The target is maleylacetoacetate isomerase from Alphaproteobacteria.

Target sequence: MTDASQPLEFYGYWRSNAMYRLRVALNLKGVPYREIPVDLDAGEQHAPDFVARNPMAAVPALIDGDLPPLTQSLALLEYLEERYPEPPILPADARGRARVRALAATVAADTHPLLVPRVRHYLTERGGFDADAFRAWVTHWVGQGLVGLEANLAHSPETGRFCHGDRITMADICVSGLALIGRVFKLDLPETPVLSGIVQRCLAEEAFARAEPSRQPDAPKG

Starting binder sequence: RRRMTIEDLSPRNQRRHRLMVKIIVASGIMDEAEAEELALDILNELADNDDEIDEVIRLLSFGVY

Computed backbone of the complex, before any changes:
């Protein structure tokens, strides 16, 4: 039984892109939370007791007392918007909400799922991918996502200081993690001037800065 | 100027090298030898500029996870 006065508890991992999205949303809304690390590098998501709680073997997962955890970062962003409506991360109008959700889903439904550990493991174990082949896979799908996002942002009058107007939405939360993938690895990724400007403005925000993987308690000290 | 080896790095930069390699290898984009060379190249290029090194580690942390 979850007490409403207790902080929300998530299964997460310091460098999980999907958990990053939830941290940003929680920070923007001023909602306290506790993160319980599941070491994705060590394969802890596959432990029987975790799989019993989340059969998809993934984070984030929001603990809800004895009920099954709530999962899926997009669904959790919607849940947080419904439970903590102020400040909003969606616009009020139907068209704006649809556009923001589509931009978020381009990342969280279409692009990032192709990069996650279970896909990589399948490609290497069953597909015969070496590191070069996986690098090409990542470059291709991140590149395709970036091209689509850039086109949709550049060709819409609804784009402002951020993805949709001048307020941060769940679109900005989702695109920020994707836009940074591969920059240091010197991947051959397309230029995305509109998206890059938006991401730079997002990363300057305190809510995004506090959510960064390297600033999490379970991040290794360097 | 001569390129530093891992043993030439400060103790702090040796820890940073190990962290960078761990993150890069976990991404699956490079094998360990490639990751070790990339991390060492970055640390050689940035020398003792802690702010720039911290920025690179921050960006690496957004990997493919």
């Amino acid at each position: 039984m979850t007490d409403a006065s207790q902080p929300l508890e998530f299964y997460g991992y310091w460098r999980s892109n999907a958990m990053y999205r939830l941290r940003v949303a929680l920070n923007l809304k001023g909602v306290p939370y506790r993160e319980i690390p599941v070491d994705l590098d060590a394969g802890e998501q596959h432990a029987p007791d975790f799989v019993a709680r989340n059969p998809m073997a993934a984070v984030p997962a929001l603990i809800d007392g004895d009920l099954p955890p709530l999962t899926q970062s997009l669904a959790l962003l919607e849940y947080l918007e419904e439970r903590y409506p102020e400040p909003p991360i969606l616009p009020a109008d139907a068209r704006g909400r649809a556009r923001v959700r589509a931009l978020a889903a381009t990342v969280a439904a279409d692009t990032h799922p192709l990069l996650v550990p279970r896909v990589r493991h399948y490609l290497t174990e069953r597909g015969g991918f070496d590191a070069d082949a996986f690098r090409a896979w990542v470059t291709h799908w991140v590149g395709q996502g970036l091209v689509g996002l850039e086109a949709n942002l550049a060709h819409s009058p609804e784009t402002g200081r951020f993805c949709h107007g001048d307020r941060i939405t769940m679109a900005d939360i989702c695109v920020s993690g994707l836009a940074l993938i591969g920059r240091v690895f010197k991947l051959d990724l397309p230029e995305t001037p509109v998206l890059s400007g938006i991401v730079q403005r997002c990363l300057a925000e305190e809510a995004f800065a506090r959510a960064e993987p390297s600033r999490q308690p379970d991040a290794p000290k360097g | 100027r001569r390129r530093m080896t891992i043993e030439d790095l400060s103790p702090r930069n040796q820890r940073r090298h190990r962290l960078m390699v761990k993150i890069i290898v976990a991404s699956g984009i490079m094998d360990e030898a490639e990751a070790e060379e990339l991390a060492l190249d970055i640390l050689n290029e940035l020398a003792d500029n802690d702010d720039e090194i911290d920025e690179v580690i921050r960006l690496l942390s957004f990997g493919v996870y």

All structures and effects on binding described here were computed, and none has been tested experimentally.

The first trial, p.Tyr65Arg, changed the binder's C-terminal residue, which lay against the target's Tyr13, Arg15, Leu40 and Pro117 and hydrogen-bonded to Asp41, with backbone bonds to Asn17 and His112. Computed binding hardly moved, and tyrosine stayed. Arginine kept the backbone bonds and formed a salt bridge with Asp41, but its charge sat near the target's Arg15 and Arg120, so attraction and repulsion may have cancelled.

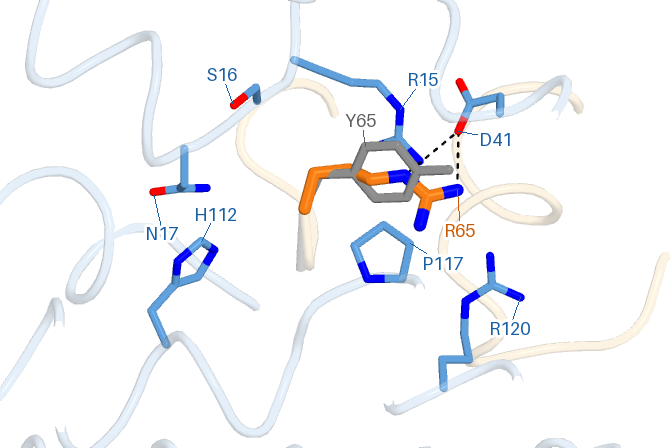
The p.Tyr65Arg site, with the old side chain in gray, the new one in orange, and target residues including Arg15, Asp41 and Arg120 in blue. The close-ups each come from a single predicted structure, whose polar contacts are dashed; some don't hold up in repeat predictions, and the text doesn't count them.

Next came p.Phe62Met, in the binder's terminal loop, where the ring rested on the target's Tyr20, Leu180, Glu212 and Pro213. This variant was predicted to bind worse and was dropped. Methionine made a backbone hydrogen bond to Asn17 but no longer packed against Leu180 or Glu212. A slim, flexible chain probably filled this broad site less well than a ring.

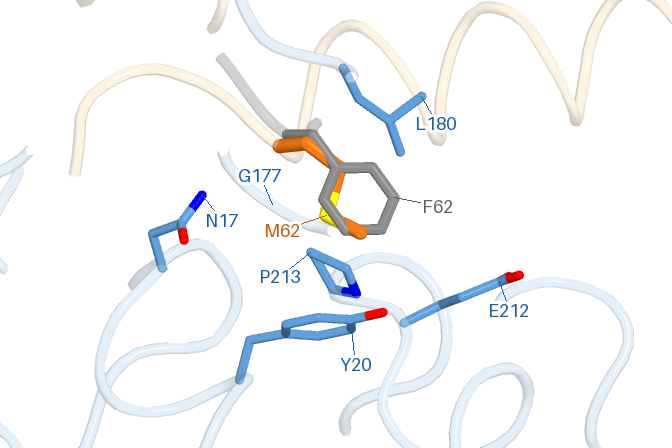
The p.Phe62Met mutation among target residues Tyr20, Leu180, Glu212 and Pro213.

At the end of the binder's third helix, p.Ser61Gly removed a side chain that sat against the target's Trp14 and Pro213. Computed binding went up, and this became the working design. Glycine itself only grazed the target, but the binder's Leu19 now reached Gly222, and its Val56 reached Val184. The extra room or backbone freedom may have let the binder settle more closely.

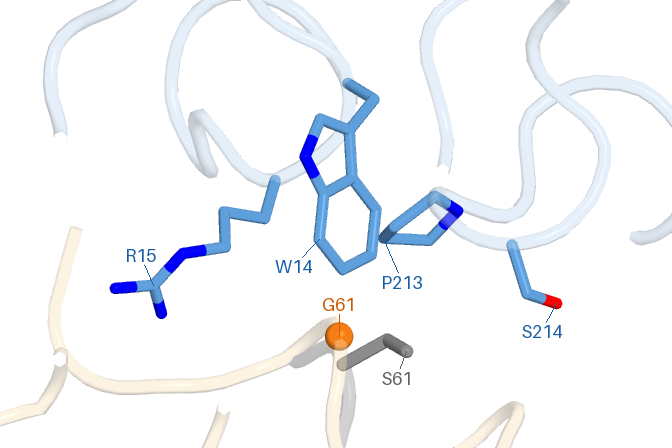
The p.Ser61Gly mutation beside target residues Trp14, Arg15 and Pro213.

In the first helix, p.Ile23Ala shortened a residue that leaned on the target's Trp14. The result was a predicted loss, so isoleucine was retained. Alanine gained a backbone hydrogen bond to the target's Arg15, which apparently could not make up for the lost hydrophobic contact with the indole ring.

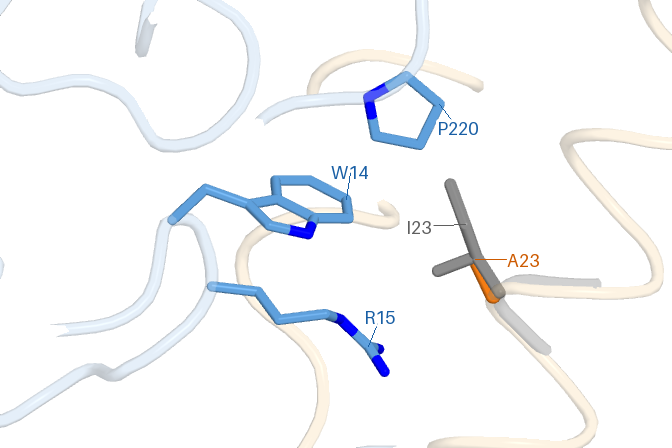
The p.Ile23Ala mutation with target residues Trp14, Arg15 and Pro220.

The mutation p.Val64Leu enlarged a terminal-loop residue in contact with the target's Phe134 and Val138. Predicted binding was essentially unchanged, and the working design kept valine. Leucine extended to the target's Phe185 and made a backbone bond to His112, while the binder's Leu19 lost touch with Gly222. The small gains and losses may have balanced.

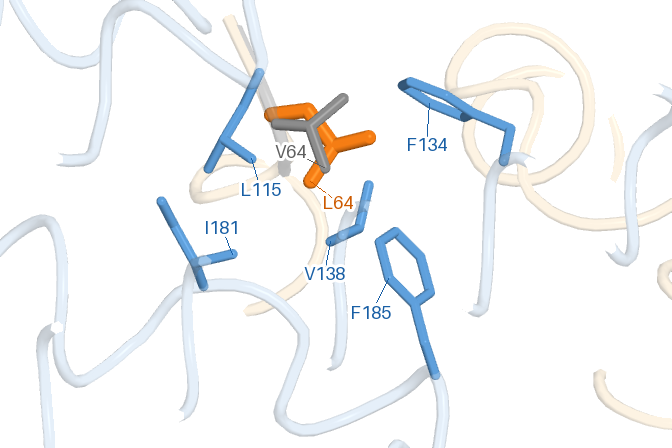
The p.Val64Leu mutation near target residues Phe134, Val138 and Phe185.

In the second helix, p.Ile42Trp replaced a residue that only brushed the target's Val184. The design was predicted to bind better, and the mutation was carried forward. Tryptophan lay against Val184 and Lys186 and hydrogen-bonded to the Val184 backbone. The large indole probably bridged a gap that isoleucine could not, offering both a nonpolar face and a hydrogen-bond donor.

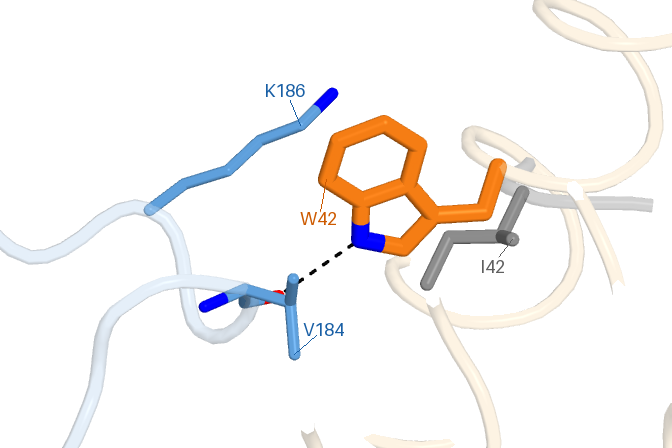
The p.Ile42Trp mutation next to target residues Val184 and Lys186.

The following trial, p.Ile24Leu, altered the branching of a first-helix side chain that met the target's Phe185. Computed binding went down, and the change was discarded. Leucine still touched Phe185, although the binder's Val64 lost its contact with Phe134. A subtle difference in fit is possible, but the contacts offered no clear explanation.

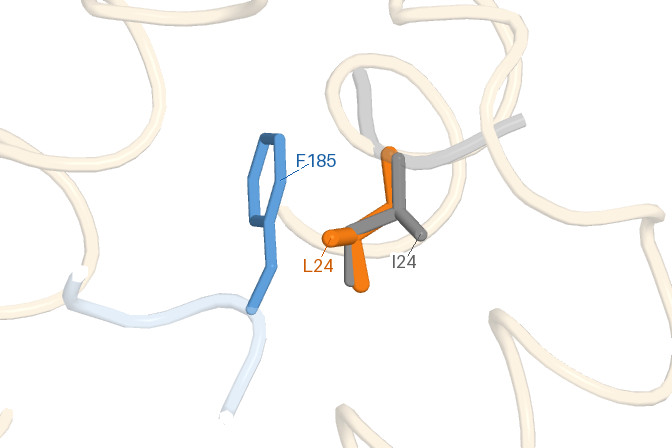
The p.Ile24Leu mutation beside target residue Phe185.

Then p.Val64Leu was paired with p.Tyr65Lys. The binder's Val64 had been touching Phe134 and Val138, while its Tyr65 lay on Arg15, Leu40 and Pro117 and hydrogen-bonded to Asp41. Together they gave a predicted loss, and neither was kept. Leucine added contacts with the target's Leu115 and Ile181, and lysine formed a salt bridge with Asp41 but sat close to Arg15 and Arg120. Elsewhere, the binder's Leu19 left Lys221 and its Val56 left Val184. Charge repulsion or a shifted fit could have been responsible, and the two mutations could not be separated.

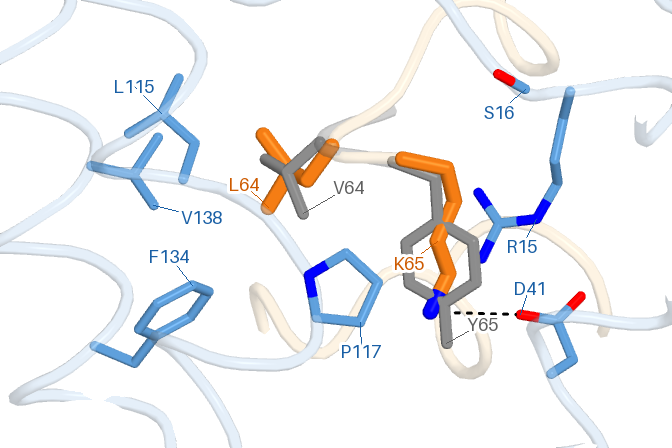
The p.Val64Leu and p.Tyr65Lys mutations with target residues including Arg15, Asp41, Leu115 and Phe134.

On the third helix, p.Arg58Ala removed a side chain that formed a salt bridge with the target's Glu212 and touched Ser214, close to the like-charged Arg215. Computed binding fell, so arginine remained. Alanine scarcely reached this surface, and the binder's Leu19 also slipped off Lys221 and Gly222. The salt bridge was probably worth more than any repulsion from Arg215 cost.

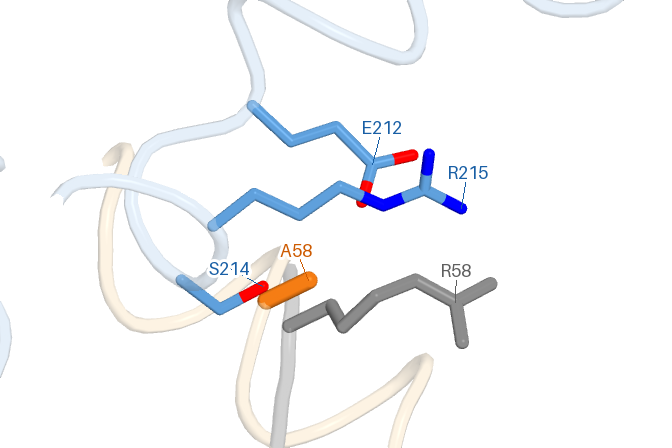
The p.Arg58Ala mutation facing target residues Glu212, Ser214 and Arg215.

Another trial combined p.Ser27Asp with p.Tyr65Lys. Ser27, in the binder's first helix, had rested against the target's Phe185, and Tyr65 still occupied its site by Arg15, Leu40, Asp41 and Pro117. The pair brought a predicted gain, and both entered the working design. Aspartate formed a salt bridge with the target's Arg15, which also gained hydrogen bonds to the backbone of the binder's Ile23 and Leu60 while losing one to Ala26. Lysine paired with Asp41 and was no longer close to Arg15, though Arg120 remained nearby. Giving Arg15 an acidic partner may have made the lysine easier to accommodate, but neither mutation was tried alone.

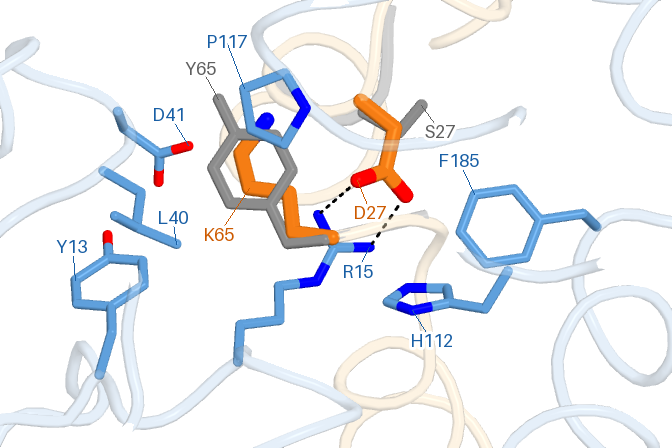
The p.Ser27Asp and p.Tyr65Lys mutations with target residues including Arg15, Asp41 and Phe185.

With p.Val64Ala, the binder gave up a valine that now touched the target's Val138 and made a backbone bond to His112. It was predicted to bind worse, and valine was kept. Alanine still met Val138, but the His112 bond disappeared, as did the one between the binder's Gly63 and the target's Asn17. Some hydrophobic bulk here probably helped hold the terminal loop in register.

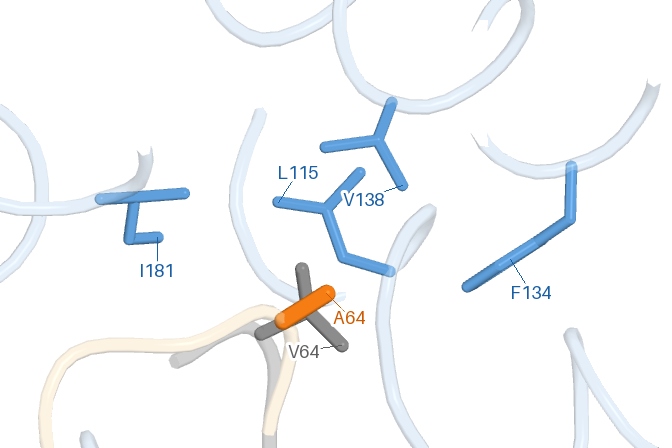
The p.Val64Ala mutation near target residues Leu115, Phe134, Val138 and Ile181.

The mutation p.Gly61Ala added a methyl group to a residue whose backbone by now hydrogen-bonded to the target's Arg15. Computed binding dropped, and glycine stayed. Alanine preserved that bond and pressed against Trp14 and Pro213, much as serine had. Meanwhile the binder's Leu19 lost Lys221 and Gly222, and its Ile23 lost the bond to Arg15. Both serine and alanine thus fared worse than glycine, suggesting that even a small side chain hindered close approach.

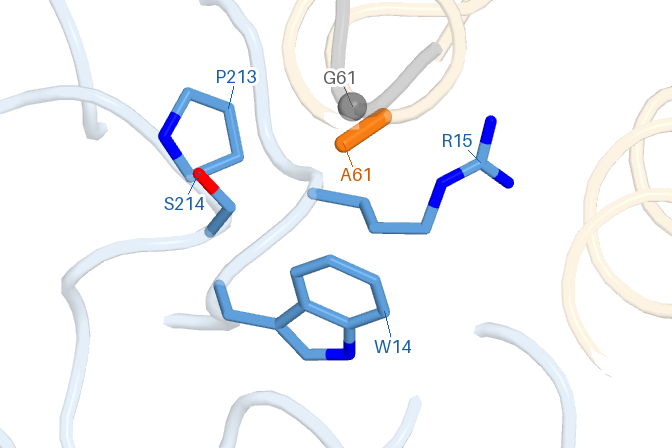
The p.Gly61Ala mutation beside target residues Trp14, Arg15 and Pro213.

In the binder's second helix, p.Leu40Ile changed a residue with no consistent target contact. There was no appreciable predicted effect, and the working design was left as it was. Isoleucine made no lasting contact either, so this conservative swap presumably had little to act on.

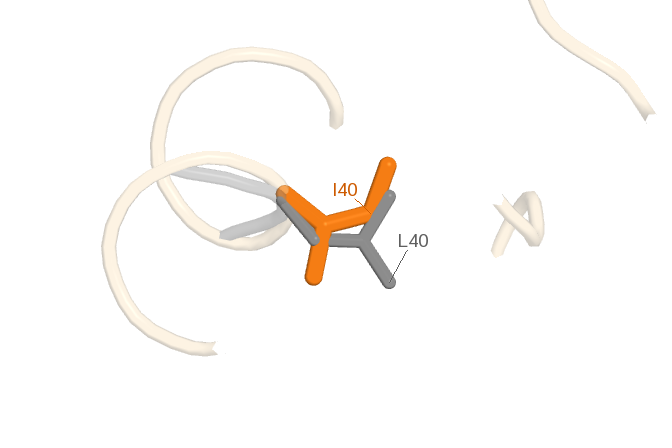
The p.Leu40Ile mutation, with no target residue near enough to be drawn.

Binder position 23 was revisited with p.Ile23Leu. The isoleucine at this stage touched the target's Trp14 and Pro220 and made a backbone bond to Arg15. A predicted loss followed, and the mutation was not adopted. Leucine packed against Trp14 and Arg15 but gave up both Pro220 and the backbone bond. Since alanine had also fared worse, the site appeared sensitive to shape as well as size.

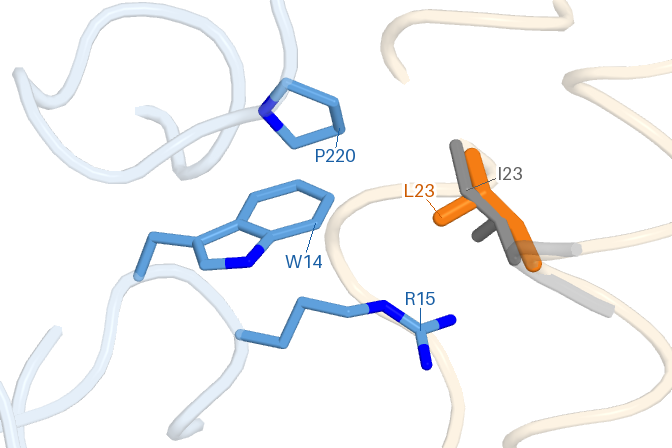
The p.Ile23Leu mutation with target residues Trp14, Arg15 and Pro220.

The mutations p.Ile24Leu and p.Val64Leu were then made together, where the binder's Ile24 had met Phe185 and its Val64 had touched Val138 and bonded to His112. Computed binding went down, and both were set aside. Leu24 stayed on Phe185, while Leu64 gained the target's Leu115 and Phe134 but lost the His112 bond. The binder's Leu19 also came away from Lys221 and Gly222. The result agreed with the earlier predicted loss for p.Ile24Leu alone, although either mutation could have contributed.

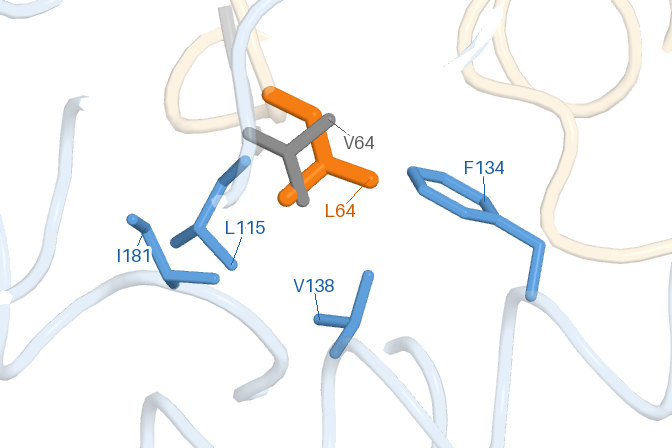
The p.Val64Leu site in the double mutant, near target residues Leu115, Phe134, Val138 and Ile181.

The best design carried p.Ser27Asp, p.Ile42Trp, p.Ser61Gly and p.Tyr65Lys. It was predicted to bind far better than the starting binder, with a confidently modeled interface.

Final binder sequence: RRRMTIEDLSPRNQRRHRLMVKIIVADGIMDEAEAEELALDWLNELADNDDEIDEVIRLLGFGVK

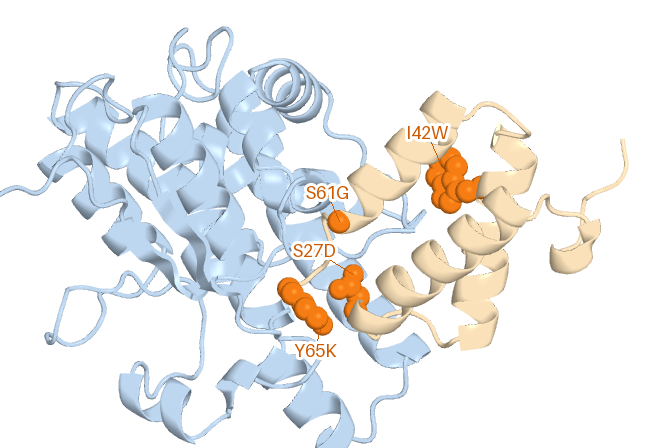
The final complex, with the target in pale blue, the binder in pale orange and the side chains that differ from the start as orange spheres.

Taken together, the predictions favored well-fitted hydrophobic side chains on this target: isoleucine at binder position 23 against Trp14 and Pro220, isoleucine at 24 against Phe185, tryptophan at 42 over Val184 and Lys186, and phenylalanine at 62 among Tyr20, Leu180, Glu212 and Pro213. Valine sufficed at 64, and glycine was preferred at 61, where the backbone approached the target's Arg15. The binder's Leu19, Ile29, Leu59 and Leu60 supplied further packing but were never varied.

The models also favored matched charges, with the binder's Arg58 facing Glu212 and, as a pair, its Asp27 and Lys65 facing Arg15 and Asp41. They argued against trimming positions 23, 58 or 64 to alanine, replacing the ring at 62 with methionine, adding a side chain at 61, or treating leucine as equivalent to isoleucine at 23 or 24. A positive charge at 65 brought no predicted gain in the trials that lacked an acidic partner for the target's Arg15.